Scientist: What is the target?

Colleague: An HMA domain-containing protein from Bacillota, possibly just one domain of it. The site is largely acidic loops, bordered by strands and helices.

Scientist: The target sequence is: MKKTCNIEVDCAVCAMKCEEAIKKVEGVKDCKINFIAQKMTVEADDYAAVSKNILKAAKKVEPDFEIED

The starting antibody Fv is: VH: EVQLVESGGGLVKPGGSLRLSCAASGYLNGNYQFHWVRQAPGKGLEWIGYIRSVHGKTHYNEKFKTRFTISVDKAKNSAYLQMNSLRAEDTAVYYCTRYEEFPSIREYWGQGTLVTVSS VL: DIQMTQSPSSLSASVGDRVTITCRASEDIRGRVAWYQQKPGKVPKLLIYDASNLQTGVPSRFSGTGSGTDYTLTISSLQPEDVATYFCQQHHRKRRTFGQGTKLEIK

The predicted pose of the binder on its target:
């Protein structure tokens, strides 16, 4: 299952680091962040089960990272 | 070069509403933030909020969240500040600013538009 | 929201003096502070971003330092054209906040 969200991140390098951190979350198969579009696509079998850990992992890299939906 | 021009300021009675516009010109990237900042006469700067151009999501200073709304019209390269239930303490010069982070940090300010809230 | 407290509120100094202005955040902001200059009758101008990065076109006598909650703007040798009010702003959180400003005058 792929889930696409609007995000808010101010720095392209920060976005890349968040993407890499989210890929390491248990239950996440893949993550792509499009900085120009401010969108994130996550591939996971059960997005609801991993969503809190995704945000936690991203905020460790960039505390101001937000998922806008 | 990017230029920002605010308009829509003027005299308004307490309880009234006003809509400010911020027209951007020059080279424009597709991904930017429009911010509104105000300055009461002789006072400091107060951040109001911003809108991210690409998805239209907003973030506000909680002080203004219930009375002020920021929007963007990408076709017109313009941002707006809708101000409702105006009070005397809302008297200030209102600036729009545009923040771009990629490929390098650029920040542009308009010259401001005066809003006076008085009986 | 994060409170930004500037000190001093005003100061008067002579041309050539080293001037320091401080800004304290109510929490760790990881260097996410900007400094602005507003000359009389003018719009604010960005001087420093991310605590220490000088914006293009800003004279090298301006510098920024700090970490955690404490940040400093320094003018190494004050010039007459530096008369202005200076503001810090945190951008650690999406809801930005400004310090109250520091008015700098020449003796």
């Amino acid at each position: 299952m792929k889930k696409t969200c609007n995000i808010e991140v101010d720095c392209a390098v920060c976005a890349m680091k968040c993407e890499e951190a989210i890929k390491k979350v248990e239950g996440v198969k893949d993550c792509k962040i499009n900085f120009i579009a401010q969108k994130m696509t996550v591939e996971a079998d059960d997005y609801a089960a991993v969503s809190k850990n995704i945000l936690k992992a991203a905020k460790k890299v960039e505390p101001d990272f937000e998922i806008e939906d | 070069e990017v230029q920002l021009v605010e308009s829509g300021g003027g005299l308004v009675k307490p309880g009234g509403s006003l809509r400010l516009s911020c027209a951007a010109s020059g080279y424009l990237n597709g991904n930017y933030q429009f911010h509104w900042v105000r300055q009461a006469p002789g006072k400091g700067l107060e951040w109001i909020g911003y809108i991210r151009s690409v998805h239209g999501k907003t973030h506000y200073n909680e002080k203004f969240k219930t009375r002020f709304t920021i929007s963007v019209d990408k076709a017109k390269n313009s941002a707006y500040l809708q101000m409702n239930s105006l009070r005397a303490e809302d008297t200030a010069v209102y600036y729009c600013t545009r923040y771009e982070e990629f490929p390098s940090i650029r920040e542009y300010w308009g010259q401001g538009t005066l809003v006076t809230v008085s009986s | 929201d994060i409170q930004m407290t500037q000190s001093p509120s005003s100061l008067s100094a002579s041309v050539g003096d080293r001037v320091t202005i401080t800004c304290r955040a109510s929490e760790d902001i990881r260097g996410r502070v900007a400094w602005y200059q507003q000359k009389p009758g003018k719009v604010p101008k960005l001087l420093i971003y991310d605590a220490s990065n000088l914006q293009t076109g800003v004279p090298s006598r301006f510098s920024g330092t700090g970490s955690g909650t404490d940040y400093t703007l320094t003018i190494s040798s004050l010039q007459p054209e530096d008369v202005a009010t200076y503001f810090c702003q945190q951008h650690h959180r999406k809801r930005r906040t400004f310090g109250q400003g520091t008015k700098l005058e020449i003796k």

Colleague: Numbering is sequential along each chain. Binder residues are labelled heavy or light; all others are the target's. Every structure and binding effect here is computed rather than measured.

Scientist: Take heavy V54G+H55K+K57S, in CDR-H2. The valine touches Gln38, the histidine Asn6, Ile7 and Glu8, and the lysine Glu68 and Asp69. Does this impair binding?

Colleague: Yes, predicted binding is impaired. No reliable pose emerges, so the cause is unclear.

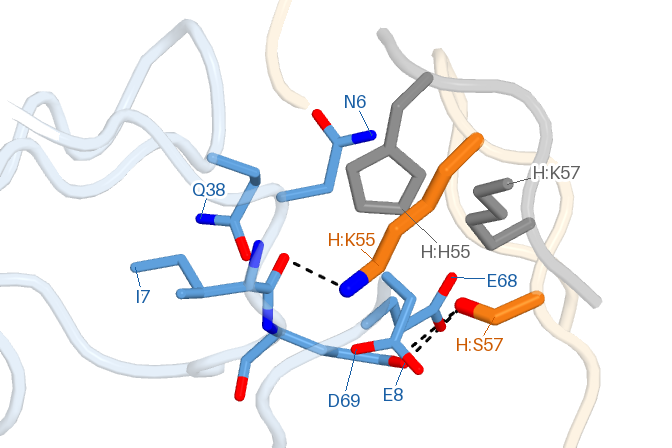
Heavy H55K and K57S near Glu8 and Glu68, with old side chains gray, new ones orange and target residues blue. Dashes in these pictures mark polar contacts in a single prediction; some don't hold up in repeat predictions, and the text doesn't count them.

Scientist: Next is heavy R52L+H55L + light R30M. Heavy Arg52 salt-bridges Glu8 and Asp10, heavy His55 hydrogen-bonds Ile7 and Glu8, and light Arg30 rests on Pro63. Would binding be worse or better?

Colleague: Worse, by prediction. The pose is uncertain, but greasy side chains probably suit these acids poorly.

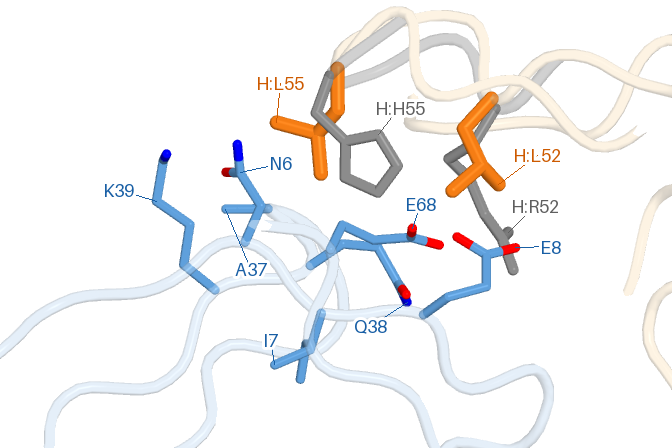
Heavy H55L and R52L overlaid on the earlier pose, near Glu8 and Gln38.

Scientist: In heavy Y50S+E101D + light K94N, the tyrosine hydrogen-bonds Glu8, the glutamate sits beside Asp10, and the lysine pairs with Asp64. Does this candidate hold on more tightly?

Colleague: Seemingly not; its predicted grip loosens. Without a dependable pose, I can only suspect that shorter side chains miss their partners.

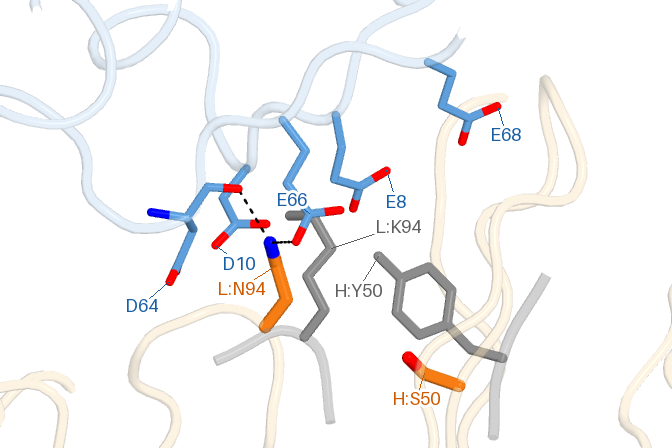
Light K94N and heavy Y50S near Glu8 and Asp64.

Scientist: Light Arg96, in CDR-L3, salt-bridges Asp10. Could light R96H give a tighter hold?

Colleague: No, a looser hold is predicted. The pose is unresolved, but histidine, shorter and mostly neutral, probably cannot sustain that bridge.

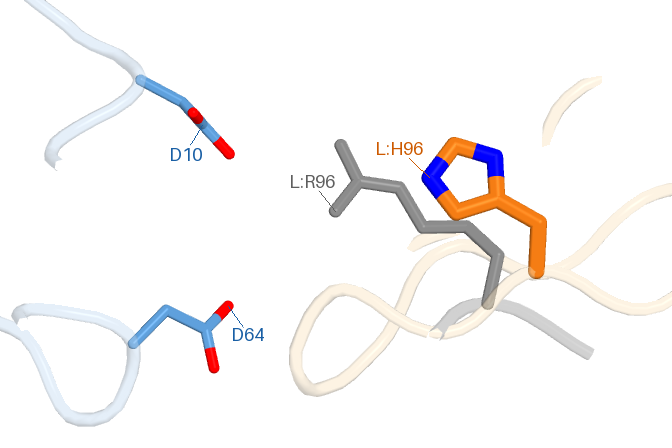
Light R96H near Asp10 and Asp64.

Scientist: Heavy H55R+P103G+I105L replaces the histidine by Asn6, Ile7 and Glu8, plus two CDR-H3 residues without steady contacts. Which binds more tightly, this or the running best?

Colleague: This candidate, by a large predicted margin, so it becomes the running best. Heavy Arg55 hydrogen-bonds the backbones of Ile7, Ala37 and Gln38 and salt-bridges Glu68, despite nearby Lys39. Its reach and multiple donors plausibly help, though the other mutations, still out of contact, may contribute.

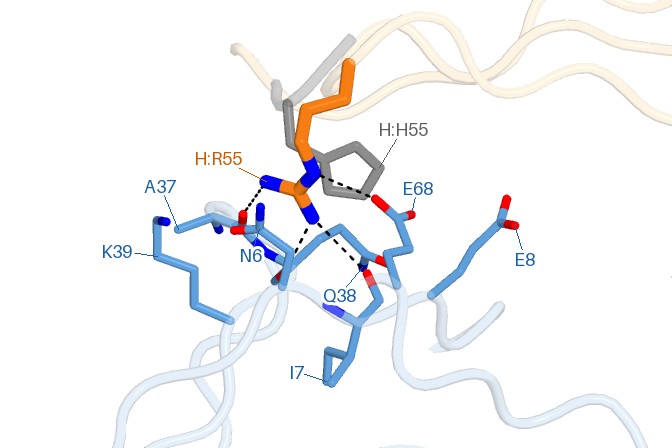
Heavy H55R near Ile7, Ala37, Gln38 and Glu68.

Scientist: Consider heavy Q33H+K57N + light R30S. The glutamine grazes Asp10, the lysine now pairs with Glu66, and the arginine hydrogen-bonds the Lys60 and Val61 backbones. Is binding impaired?

Colleague: Yes, severely, the predictions say. No trustworthy pose appears; shedding two positive charges may hurt.

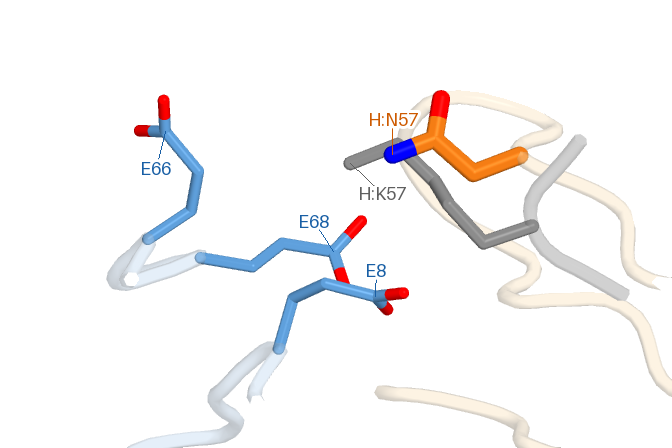
Heavy K57N near Glu8, Glu66 and Glu68.

Scientist: And heavy E101W + light R93W+K94I? The glutamate touches Cys11, Ala12 and Phe35, the arginine pairs with Asp64, and the lysine with Glu8 and Glu66. Worse or better?

Colleague: Far worse, as modelled. The placement is unreliable, but these hydrophobic residues cannot form salt bridges, a likely cost.

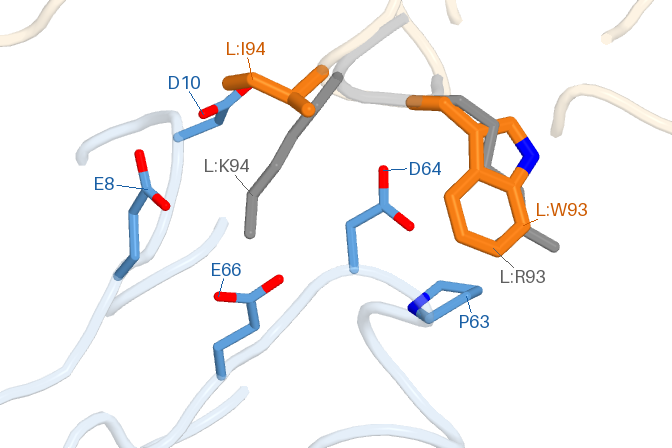
Light K94I and R93W overlaid on the earlier pose, near Glu8, Asp64 and Glu66.

Scientist: Heavy E101N changes only that CDR-H3 glutamate by Cys11, Ala12 and Phe35. Does it hold on more tightly?

Colleague: Seemingly yes; predicted binding improves, and it is carried forward. Heavy Asn101 touches Cys11 and makes a backbone-to-backbone hydrogen bond with Ala12, while heavy Phe102 settles against Phe35 and Ile36. Removing a negative charge near Asp10 probably helps.

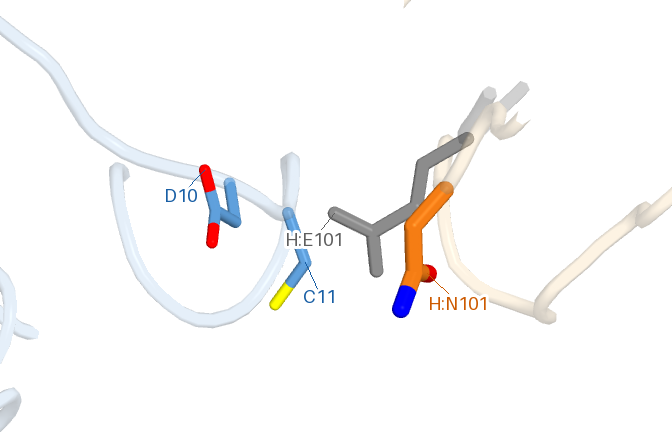
Heavy E101N near Asp10 and Cys11, with the old binder overlaid on the new pose.

Scientist: In heavy K57V + light H91K+K94R, the heavy lysine now pairs with Glu8, the histidine has no steady contact, and the light lysine binds Asp64. Could this tighten the hold?

Colleague: Yes, a tighter hold is predicted, making this the running best. Light Arg94 salt-bridges Glu8 and keeps the hydrogen bonds to Asp64. Heavy Val57 only brushes Glu8 and Glu68, and light Lys91 has no lasting contact. The arginine may take over the Glu8 pairing, but no mutation earns sole credit.

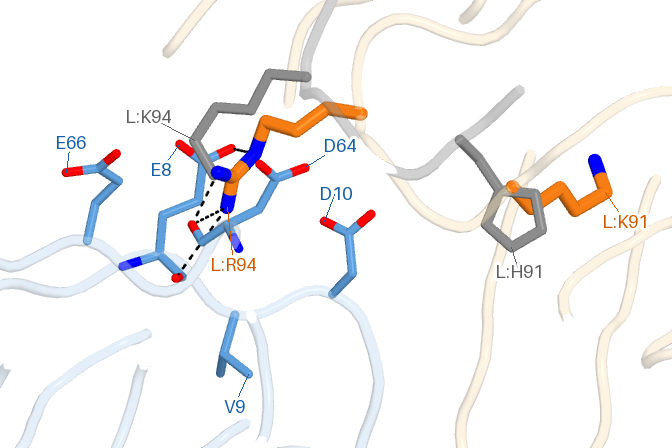
Light K94R and H91K near Glu8, Asp10 and Asp64.

Scientist: Compare heavy G30D+R52Y + light R30T with the running best. The glycine skims Ile36, heavy Arg52 bridges Glu8 and Asp10, and light Arg30 contacts Lys60, Val61 and Pro63. Which binds more tightly?

Colleague: The running best, by prediction. Heavy Tyr52 hydrogen-bonds Gln38 and the Val9 backbone, while heavy Asp30 and light Thr30 make no steady contact. The new bonds apparently cannot offset the lost arginine contacts.

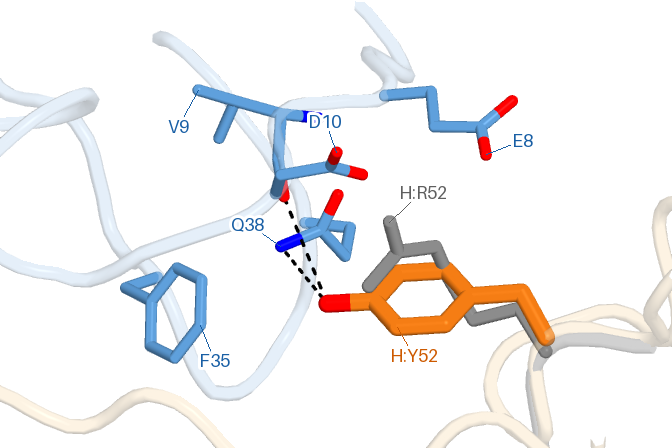
Heavy R52Y near Glu8, Val9, Asp10 and Gln38.

Scientist: Heavy Arg55 binds Glu68 and the Ile7, Ala37 and Gln38 backbones. Does heavy R55T impair binding?

Colleague: Yes, predicted binding drops sharply. Threonine merely rests against Gln38, seemingly too short to span that network. This lone mutation shows how much the model relies on the arginine.

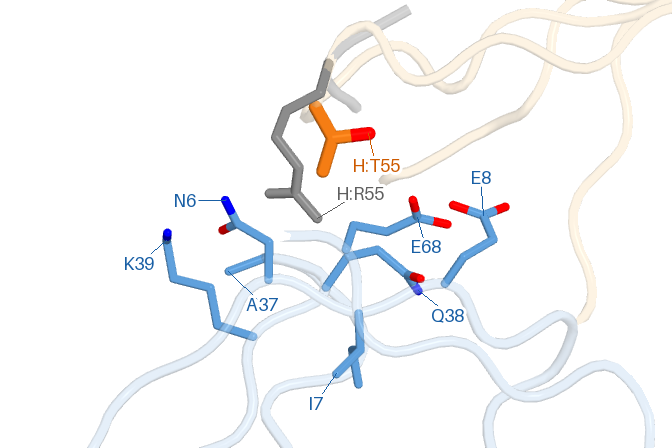
Heavy R55T near Ile7, Ala37, Gln38 and Glu68.

Scientist: Light Arg94 salt-bridges Glu8 and hydrogen-bonds Asp64. Would light R94N make binding worse or better?

Colleague: Much worse, in the model. Asparagine keeps the Asp64 hydrogen bonds but loses Glu8, suggesting this position needs length and positive charge.

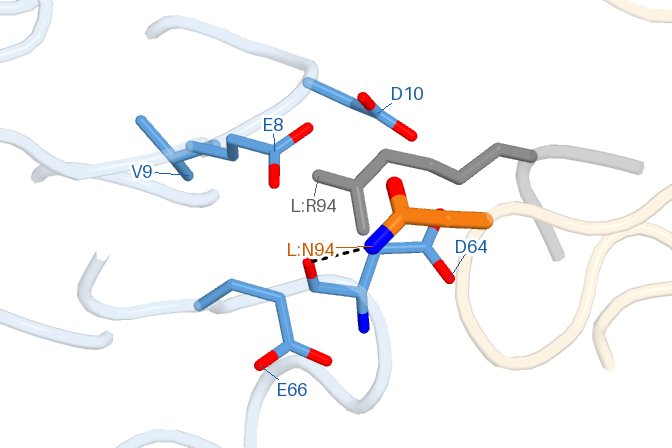
Light R94N near Glu8 and Asp64.

Scientist: Take heavy R55N+V57N + light R32S. Heavy Arg55 has its backbone network and Glu68, the valine brushes Glu8 and Glu68, and light Arg32 pairs with Glu62. Does it hold on more tightly?

Colleague: Seemingly not; its predicted grip loosens greatly. Heavy Asn57 hydrogen-bonds Glu8 and Glu68, but heavy Asn55 only grazes Ile7 and Gln38, and light Ser32 loses Glu62. The missing arginines probably outweigh the gain.

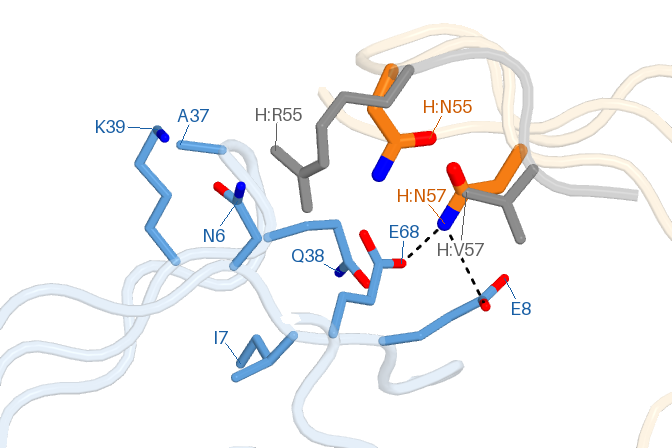
Heavy R55N and V57N near Ile7, Glu8, Gln38 and Glu68.

Scientist: Heavy Q33L+F34I+R55N changes that same heavy arginine, a glutamine bonded to Asp10, and a phenylalanine without steady contacts. Could it give a tighter hold?

Colleague: No, a far looser one is predicted. Heavy Leu33 just skims Asp10, heavy Ile34 stays out of contact, and heavy Asn55 hardly reaches Gln38. Losing the arginine could suffice, though leucine also forfeits a hydrogen bond.

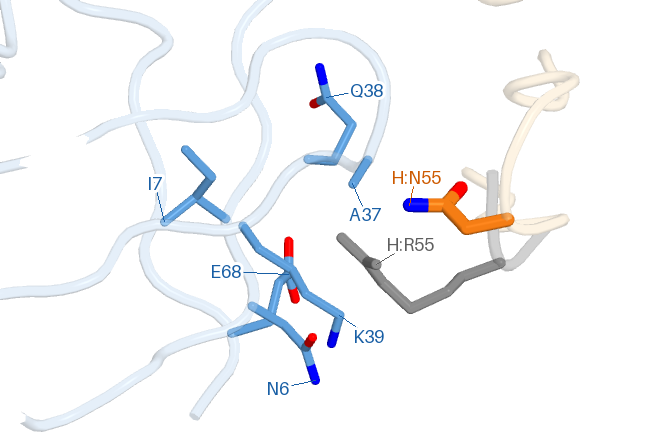
Heavy R55N near Ile7, Gln38 and Glu68.

Scientist: Light R30Q+R32L+R94Y replaces arginines contacting, in order, Lys60, Val61 and Pro63; Glu62; and Glu8 and Asp64. Which binds more tightly, this or the running best?

Colleague: The running best, by a wide computed margin. No convincing pose forms; stripping positive charge opposite acidic loops is a plausible cause.

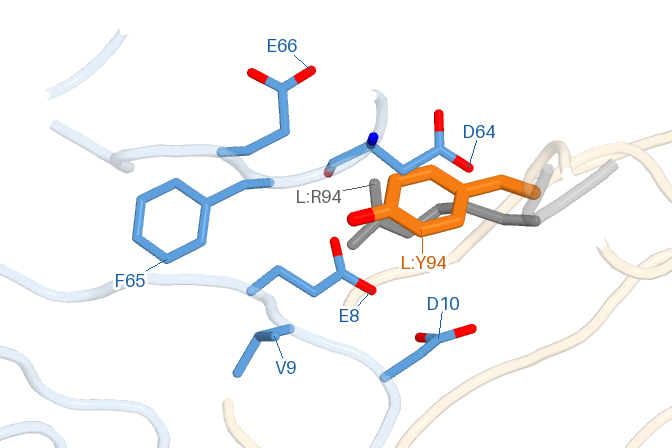
Light R94Y overlaid on the earlier pose, near Glu8 and Asp64.

Scientist: In heavy N31L+R52W+N101M, heavy Asn31 hydrogen-bonds the Phe35 backbone, heavy Arg52 bridges Glu8 and Asp10, and heavy Asn101 meets Cys11 and Ala12. Is binding impaired?

Colleague: Yes, according to the prediction. Leucine touches Phe35, tryptophan Asp10 and Gln38, and methionine Asp10 and Phe35. Nonpolar contact is probably a poor substitute for the polar bonds, especially around Asp10.

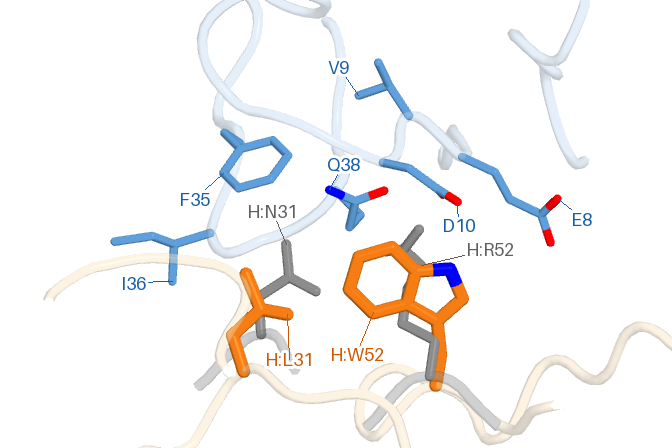
Heavy R52W and N31L near Asp10, Phe35 and Gln38.

Scientist: Heavy Phe102 lies against Phe35 and Ile36. Would heavy F102I be worse or better?

Colleague: Neither; predicted binding is similar, and the running best stays. Isoleucine keeps Phe35 but loses Ile36, so an aromatic ring seems dispensable.

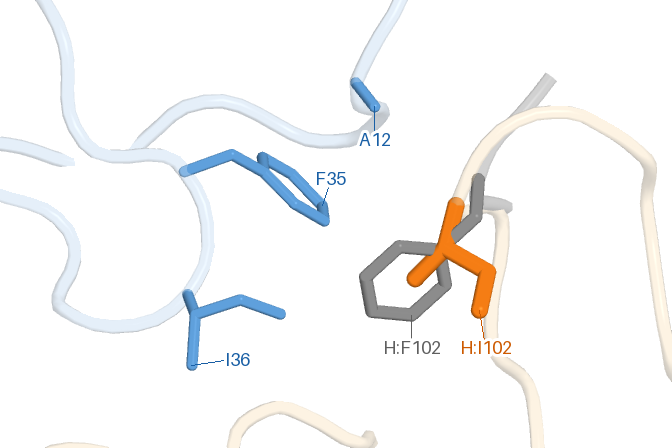
Heavy F102I near Phe35 and Ile36.

Scientist: Heavy N31I+R55H+F102V changes the asparagine bonded to Phe35, the arginine spanning Ile7, Gln38 and Glu68, and the phenylalanine on Phe35 and Ile36. Does it hold on more tightly?

Colleague: Seemingly not; its predicted grip is far weaker, with no credible pose. Losing heavy Arg55 is a likely contributor, but the mutations cannot be separated.

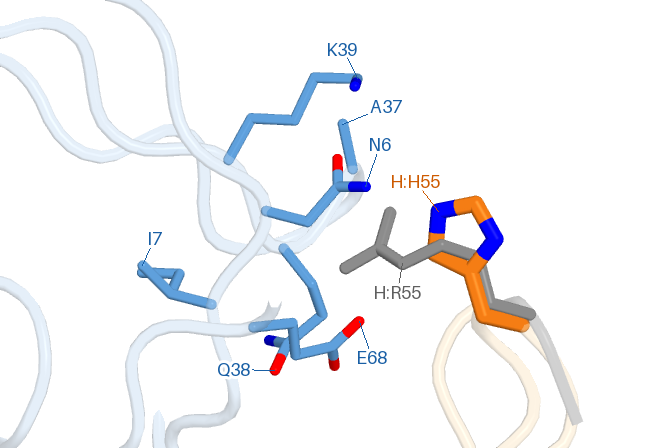
Heavy R55H overlaid on the earlier pose, near Ile7, Gln38 and Glu68.

Scientist: Which design is best overall?

Colleague: Heavy H55R+K57V+E101N+P103G+I105L + light H91K+K94R. It is predicted to bind far better than the start, with moderate confidence in its interface.

Its sequence is: VH: EVQLVESGGGLVKPGGSLRLSCAASGYLNGNYQFHWVRQAPGKGLEWIGYIRSVRGVTHYNEKFKTRFTISVDKAKNSAYLQMNSLRAEDTAVYYCTRYENFGSLREYWGQGTLVTVSS VL: DIQMTQSPSSLSASVGDRVTITCRASEDIRGRVAWYQQKPGKVPKLLIYDASNLQTGVPSRFSGTGSGTDYTLTISSLQPEDVATYFCQQKHRRRRTFGQGTKLEIK

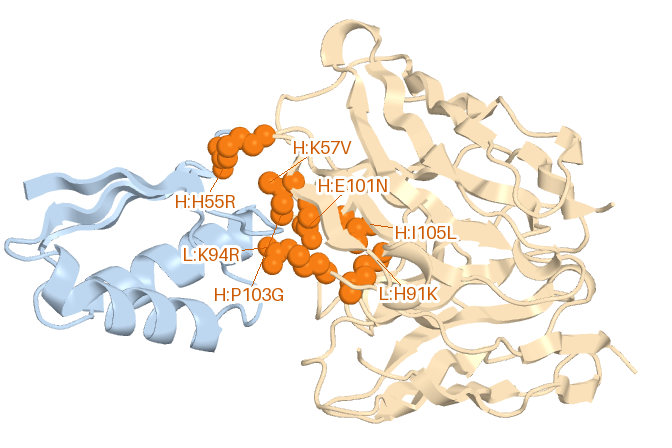
The final complex, target pale blue and binder pale orange, with side chains differing from the start as orange spheres.

Scientist: What does this target want from a binder?

Colleague: The predictions favor long, positive side chains: heavy Arg55 for Glu68 and the backbone at Ile7, Ala37 and Gln38, light Arg94 for Glu8 and Asp64, and light Arg96 for Asp10. Heavy Arg52 and light Arg30, Arg32 and Arg93 also look worth keeping, though they change only alongside other mutations.

They prefer neutral asparagine to glutamate at heavy 101, and accept phenylalanine or isoleucine at heavy 102, against Phe35. They disfavor an acid beside Asp10, and trading the arginines for short or hydrophobic residues.